The target is the antitoxin Xre/MbcA/ParS-like toxin-binding domain-containing protein from Methylotenera sp., or possibly one domain of it: MPTEFESTIQFKQLRTLAVETFGSESKADQWLNTFHISLSGTPLSVAETSTGMIEVKKILNAIGYGGVA

The starting binder is a 124-residue nanobody: DVQLVESGGGLVQPGGSLRLSCAYSGSGYRILIVDWYRQAPGKERELVAGITYRSSGGADSTNYADSVKGRFTISRDSAKNTVYLQMNSLKPEDTAVYYCNALAARGIFAGEYWGQGTQVTVSS

The site is helical and draws on two stretches of the target. One includes Ile9, Gln10, Lys12, Gln13, Thr16, Leu17 and Glu20, and the other runs from around Ile54 through Lys57, Lys58, Asn61 and Ala62 to Tyr65. Numbering is sequential along each chain and follows no antibody scheme.

Every structure here, and every gain, loss or tie, is computed rather than measured. Each variant is built on and compared with the best design so far, called the template.

## Variant 1: D35N

The binder's Asp35, in CDR1, hydrogen-bonds to the target's Gln13. Is D35N predicted to be a help, a hindrance or neither?

Result: A large predicted help, and this variant becomes the template. Asn35 keeps the hydrogen bond, while the binder's Ile33 and Thr52 gain contact with the target's Leu17. A neutral amide probably costs less to shield from water than a carboxylate does, and Gln13 offers no charge in return.

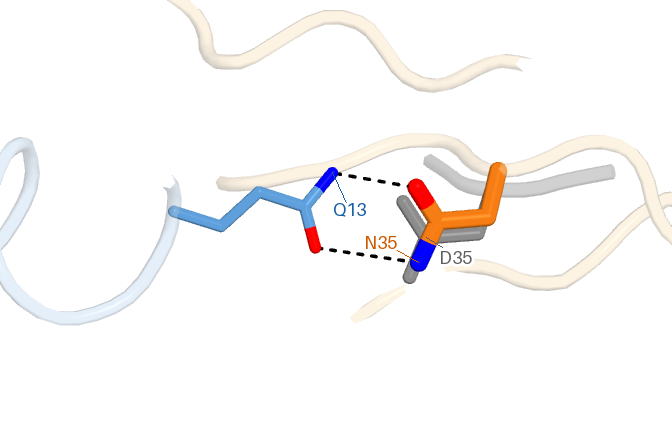
D35N beside the target's Gln13, with the old side chain in gray, the new one in orange and target residues in blue. Each close-up shows one of several predicted models, with close polar atoms joined by dashes; only those that persist from model to model count as bonds in the text.

## Variant 2: T52Q/I108V

In CDR2, Thr52 rests against the target's Thr16 and Leu17. In CDR3, Ile108 lies against the target's Ala62 and Tyr65, and its backbone hydrogen-bonds to Asn61. Would T52Q/I108V tighten or loosen the modelled grip?

Result: Loosen it greatly, leaving no reliable predicted placement for the binder. Glutamine may be too long for its spot, or valine too short, but the two effects cannot be separated.

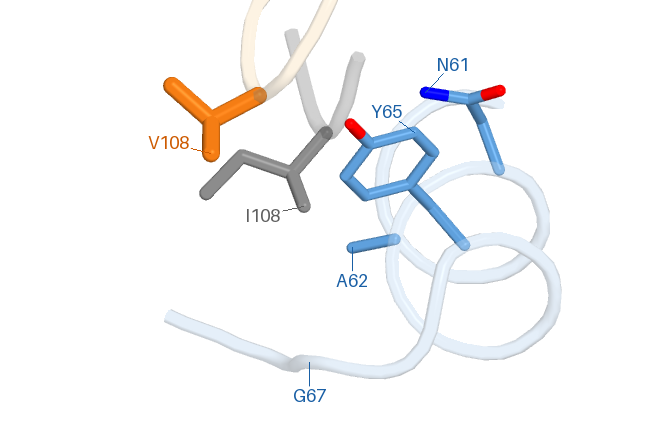
I108V, laid onto the template's pose, with the target's Asn61, Ala62 and Tyr65.

## Variant 3: G28S/S56T

Gly28 in CDR1 has no steady contact with the target, and Ser56 in CDR2 only grazes the target's Glu20. Does predicted binding survive G28S/S56T intact?

Result: Yes, intact but no better, so the template stays. Neither new residue holds a contact, which suggests these peripheral positions can absorb small changes.

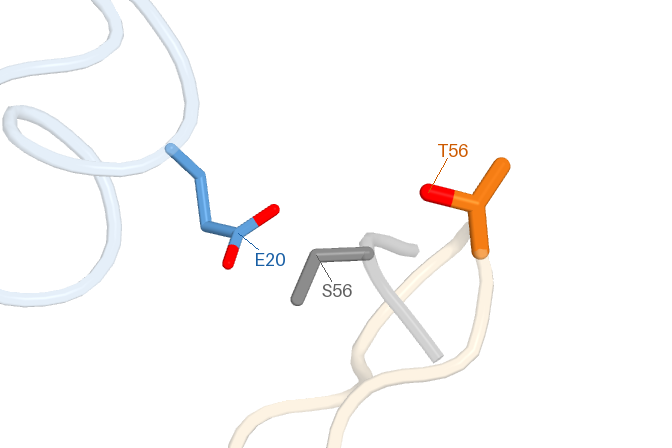
S56T near the target's Glu20.

## Variant 4: R54Y/A110G

Arg54 in CDR2 leans on the target's Glu20 and forms a salt bridge with it. Ala110 in CDR3 touches the target's Lys58 and Asn61. Does R54Y/A110G improve the predicted affinity?

Result: No, predicted affinity drops steeply, and the model cannot settle on a bound arrangement. Tyrosine gives up the positive charge, while glycine removes a methyl group and makes the loop more flexible. Either or both could be responsible.

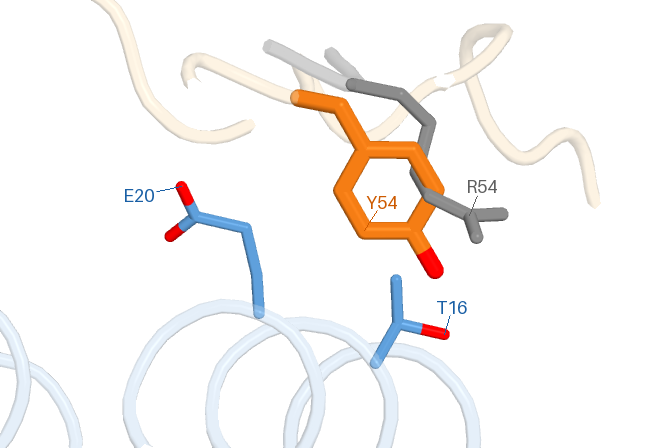
R54Y with the target's Thr16 and Glu20.

## Variant 5: E112Y

Glu112 in CDR3 sits against the target's Ile54. Does computed binding rise after E112Y?

Result: No, computed binding falls a long way. Tyr112 keeps the Ile54 contact and hydrogen-bonds to the target's Lys57. In the framework, Tyr37 gains a hydrogen bond to the target's Gln10, and Asn63 reaches the target's Lys12. These additions don't explain a loss, but removing a negative charge near the target's lysines might.

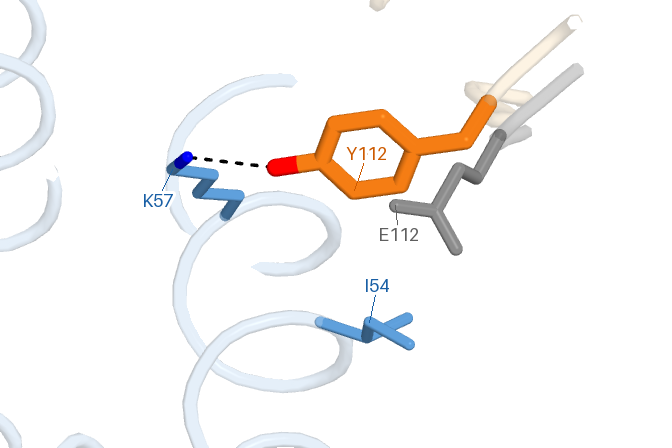
E112Y with the target's Ile54 and Lys57.

## Variant 6: I51R/G111V

Ile51 in CDR2 just brushes the target's Gln13, as Gly111 in CDR3 does the target's Lys58. What is the verdict on I51R/G111V: help, hindrance or neither?

Result: A predicted hindrance. Arg51 remains marginal and Val111 has no steady contact. The binder's Ile33 and Thr52 both lose the target's Leu17, and Thr52 also loses Thr16. The binder's Asn63 meets the target's Lys12, but its Lys69 now lies near that same positive charge. One or both substitutions may be shifting how the binder sits.

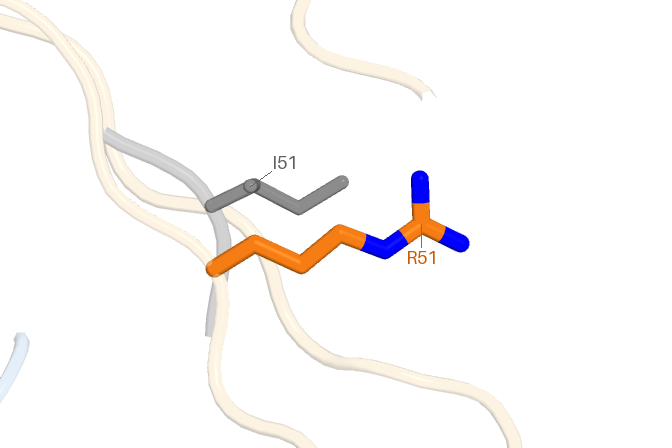
I51R, with no target residue close enough to be drawn.

## Variant 7: E112F

The template still has Glu112 against the target's Ile54. Would E112F be expected to tighten or loosen the grip?

Result: Loosen it, by a wide predicted margin. Phe112 touches the target's Ile54 and Lys57, yet fares as poorly as tyrosine. The tyrosine hydroxyl is therefore an unlikely culprit, which leaves the ring's bulk, the missing charge or both.

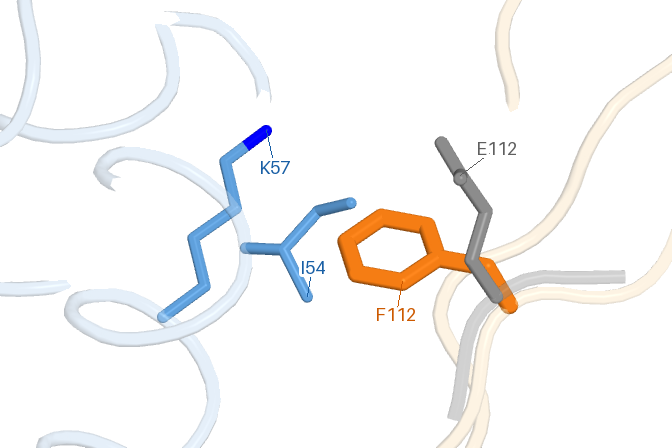
E112F with the target's Ile54 and Lys57.

## Variant 8: E112N

Asparagine offers a small, neutral, polar replacement for the binder's Glu112 beside the target's Ile54. Does modelled binding come through E112N intact?

Result: No, it weakens in the prediction, though less than with the aromatics. Asn112 hardly reaches Ile54, while the binder's Asn63 picks up the target's Lys12. All three replacements remove the negative charge, so that is plausibly the shared cost, with bulky rings adding to it.

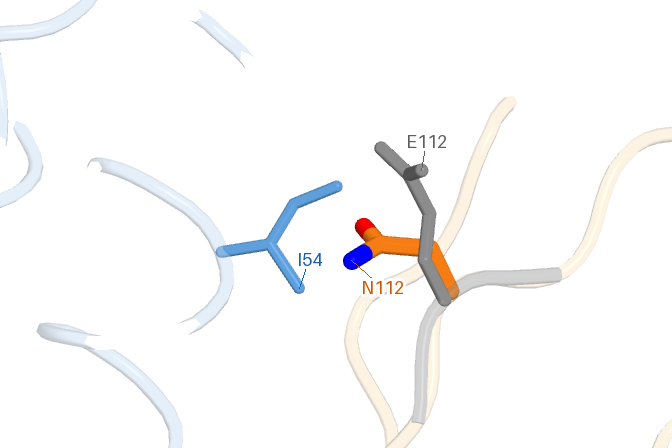
E112N with the target's Ile54.

## Variant 9: S55A

Ser55 in CDR2 hydrogen-bonds to the target's Glu20 through both backbone and side chain. Does S55A improve the computed affinity?

Result: No, computed affinity is steady, and the template stays. Ala55 keeps the backbone bond, the binder's Ser56 adds its own to Glu20, and its Asn63 touches the target's Lys12. The salt bridge from the binder's Arg54 disappears, so backbone bonds may be compensating around this glutamate.

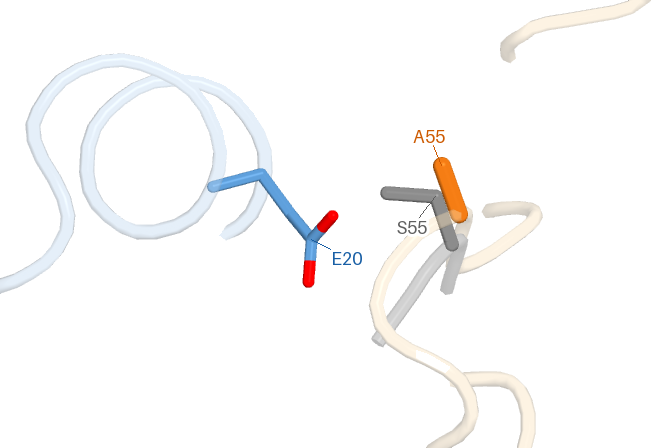
S55A with the target's Glu20.

## Variant 10: S55K

S55K swaps the same serine, bonded to the target's Glu20, for a long, positive side chain. Does predicted binding rise?

Result: No, it stays flat in the model, and the substitution is not kept. Lys55 retains the backbone bond but makes no salt bridge. The binder's Asn63 gains the target's Lys12, and its Thr52 loses Leu17. With alanine and lysine both tolerated, the backbone seems to be what matters here.

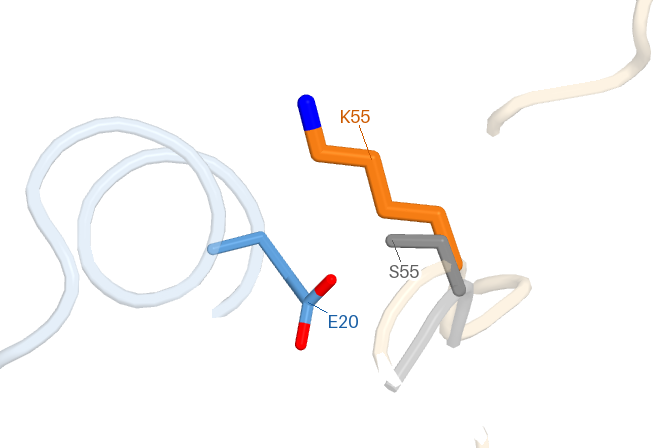
S55K with the target's Glu20.

## Variant 11: A105L

Ala105 in CDR3 makes only glancing contact with the target's Asn61. Should A105L be expected to help, hinder or do neither?

Result: A severe predicted hindrance, with no dependable model of the complex. The slight original contact doesn't explain this. Leucine may crowd the loop or alter the shape it presents to the target.

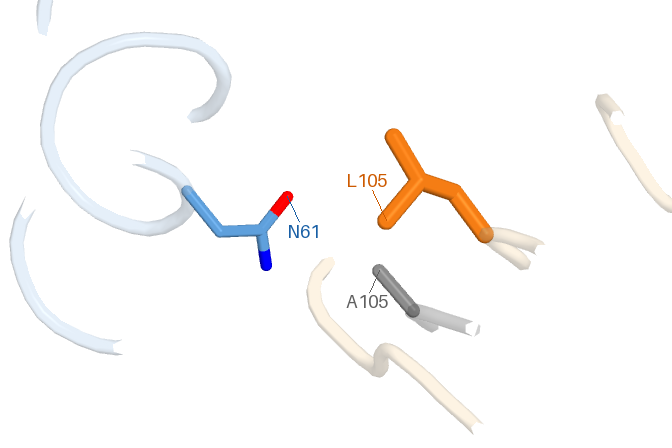
A105L with the target's Asn61.

## Variant 12: F109L

Phe109, further along CDR3, also skims the target's Asn61. Would F109L tighten or loosen the predicted grip?

Result: Neither, likely, and the template is unchanged. Leu109 is just as marginal, and the binder's Ser56 gains a backbone hydrogen bond to the target's Glu20. The aromatic ring appears to contribute little that leucine cannot.

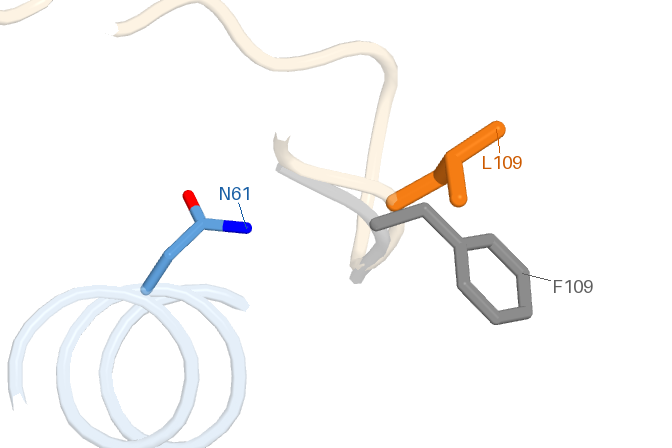
F109L with the target's Asn61.

## Variant 13: G58Y/I108L

Gly58 in CDR2 has no lasting contact with the target. Ile108 nestles against the target's Ala62 and Tyr65, with its backbone bonded to Asn61. Does computed binding survive G58Y/I108L?

Result: Yes, and it is predicted to improve, so both substitutions enter the template. Leu108 keeps the same partners and Tyr58 finds none. The binder's Ile33 loses the target's Lys57, and its Thr52 loses Leu17. The contacts don't account for the gain. Leucine may fit better, or tyrosine may steady CDR2, but neither is tested alone.

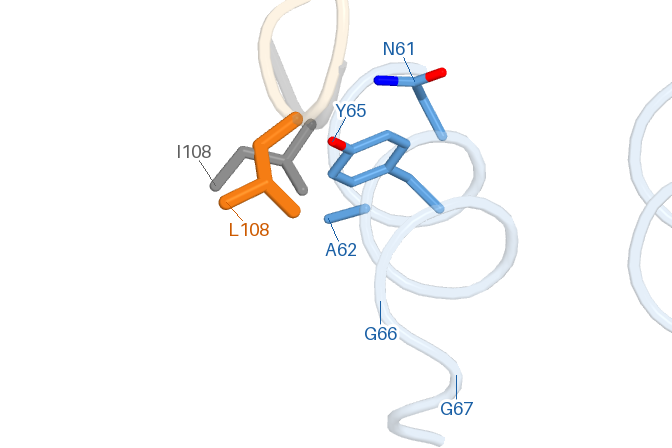
I108L with the target's Asn61, Ala62 and Tyr65.

## Variant 14: I33S

Ile33 in CDR1 presses against the target's Gln13. Is affinity expected to improve with I33S?

Result: No, predicted affinity drops sharply. Ser33 scarcely reaches Gln13, and although the binder's Thr52 regains the target's Leu17 and its Ser61 meets Thr16, this does not compensate. A small polar side chain probably leaves a gap where isoleucine's hydrocarbon covered the helix.

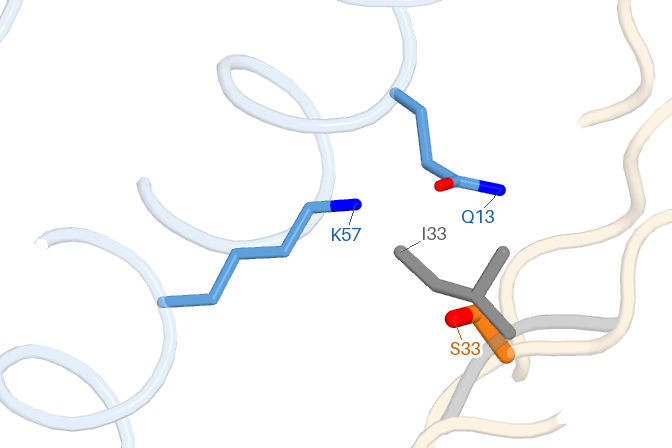
I33S with the target's Gln13 and Lys57.

## Variant 15: I33S/R54T

The binder's Ile33 contacts the target's Gln13, while its Arg54 lies along the target's Thr16 and Glu20 and pairs with the glutamate's charge. Does modelled binding rise after I33S/R54T?

Result: No, modelled binding falls heavily, and no trustworthy pose emerges. I33S is already very costly alone, so this says little about threonine at 54, except that it provides no rescue.

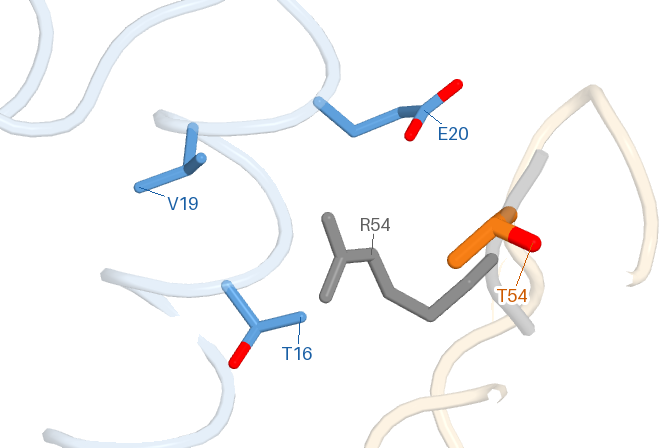
R54T with the target's Thr16, Val19 and Glu20.

## Variant 16: L108P

The binder's Leu108 meets the target's Ala62 and Tyr65 with its side chain and Asn61 with a backbone hydrogen bond. Is L108P a help, a hindrance or neither in the prediction?

Result: A major predicted hindrance, leaving the binder's position uncertain. Proline has no backbone NH to donate, restricts the loop's shape and has less reach than leucine. Any of these could undo this contact.

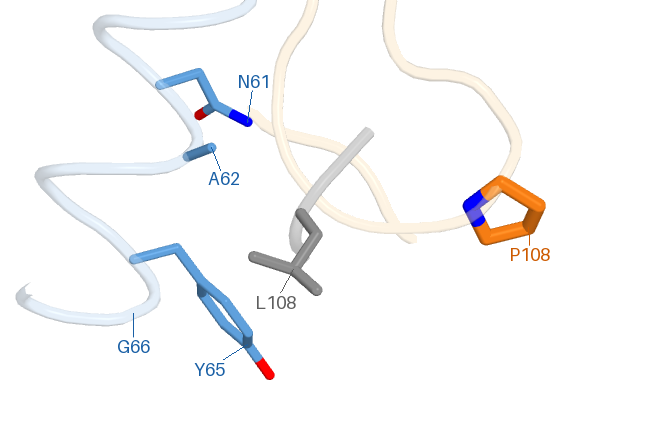
L108P, laid onto the template's pose, with the target's Asn61, Ala62 and Tyr65.

## Variant 17: R54K

The binder's Arg54 contacts the target's Thr16 and forms a salt bridge with Glu20. Would R54K, which keeps the positive charge, tighten or loosen the modelled grip?

Result: Loosen it, the model predicts. Lys54 still touches Glu20 but loses both the salt bridge and Thr16, while the binder's Ile33 regains the target's Lys57. Arginine's reach and broad, flat tip probably suit this surface better. Since S55A loses the bridge at no apparent cost, the bridge alone may not be the explanation.

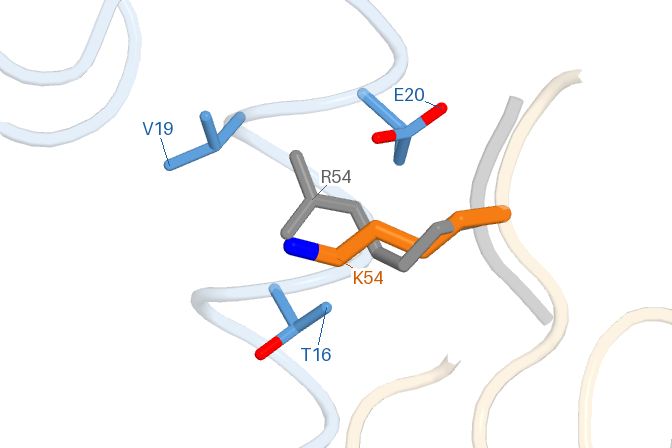
R54K with the target's Thr16, Val19 and Glu20.

## Variant 18: A110L

In the current template, Ala110 of CDR3 touches only the target's Asn61. Does predicted binding survive A110L intact?

Result: Yes, and predicted binding improves, making this the new template. Leu110 spans the target's Lys57, Lys58 and Asn61. Lysine has a long hydrocarbon stem beneath its charged tip, and leucine likely benefits by covering those stems. The gain comes even though the binder's Arg30 loses a hydrogen bond to Asn61 and its Glu112 leaves the target's Ile54.

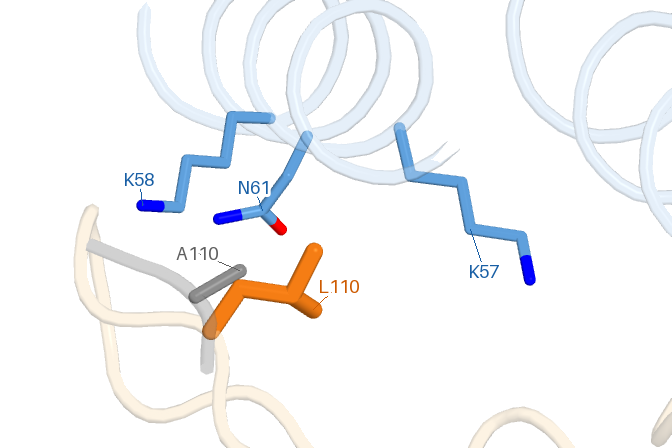
A110L with the target's Lys57, Lys58 and Asn61.

## Variant 19: L110D

The binder's Leu110 lies across the target's Lys57, Lys58 and Asn61. Does L110D, which puts a negative charge beside those lysines, improve the predicted affinity?

Result: No, predicted affinity drops. Asp110 forms a salt bridge and a backbone hydrogen bond with Lys58 and still touches Asn61, but it loses Lys57. The ion pair probably fails to repay the lost nonpolar contact and the cost of pulling water away from the carboxylate.

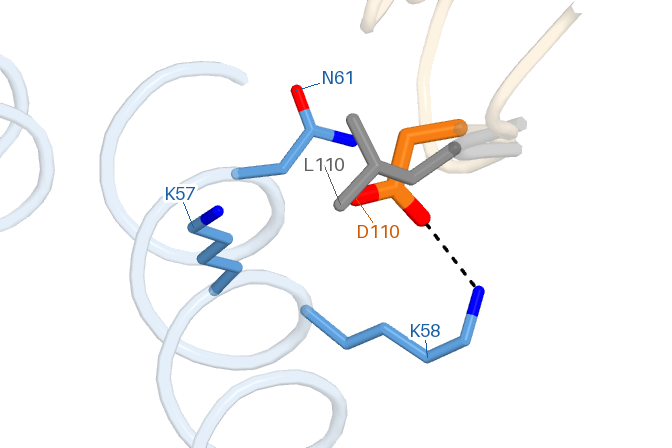
L110D with the target's Lys57, Lys58 and Asn61.

## The resulting design

The best design is variant 18, which carries D35N/G58Y/I108L/A110L. It is predicted to bind far better than the starting nanobody, with a confidently modelled interface.

Its sequence is: DVQLVESGGGLVQPGGSLRLSCAYSGSGYRILIVNWYRQAPGKERELVAGITYRSSGYADSTNYADSVKGRFTISRDSAKNTVYLQMNSLKPEDTAVYYCNALAARGLFLGEYWGQGTQVTVSS

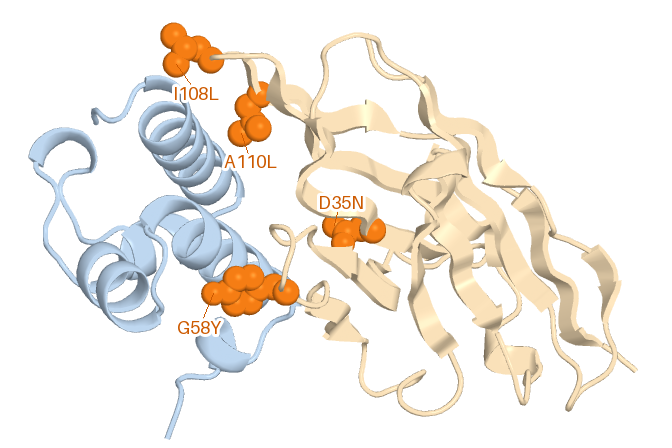
The whole final complex, with the target in pale blue, the binder in pale orange and side chains that differ from the start as orange spheres.

## What this target wants

Along the target's first stretch, the predictions favor a neutral amide at binder position 35 to bond with Gln13, and a sizeable hydrophobic residue at 33 to cover Gln13 and Leu17. At the target's Glu20, they favor arginine at 54, while 55 mainly supplies its backbone. The binder's Leu47, Thr52, Ser61 and Asn63 complete this side in the model, though none is tested alone.

Along the second stretch, they favor leucine at binder position 110 across the target's Lys57, Lys58 and Asn61. Leucine also suits 108, against the target's Ala62 and Tyr65, although its gain comes paired with Tyr58 in the binder. The backbones of 107 and 108 bond to the target's Asn61, and the binder's Leu103 rests on Lys57. Glutamate at 112 outperforms every replacement tried, perhaps through its charge.

The predictions argue against serine at 33, lysine at 54, leucine at 105, proline at 108, aspartate at 35 or 110, and aromatics or asparagine at 112. They also caution against choosing a residue just because it adds a hydrogen bond or salt bridge, since variants here gain each and still lose predicted affinity.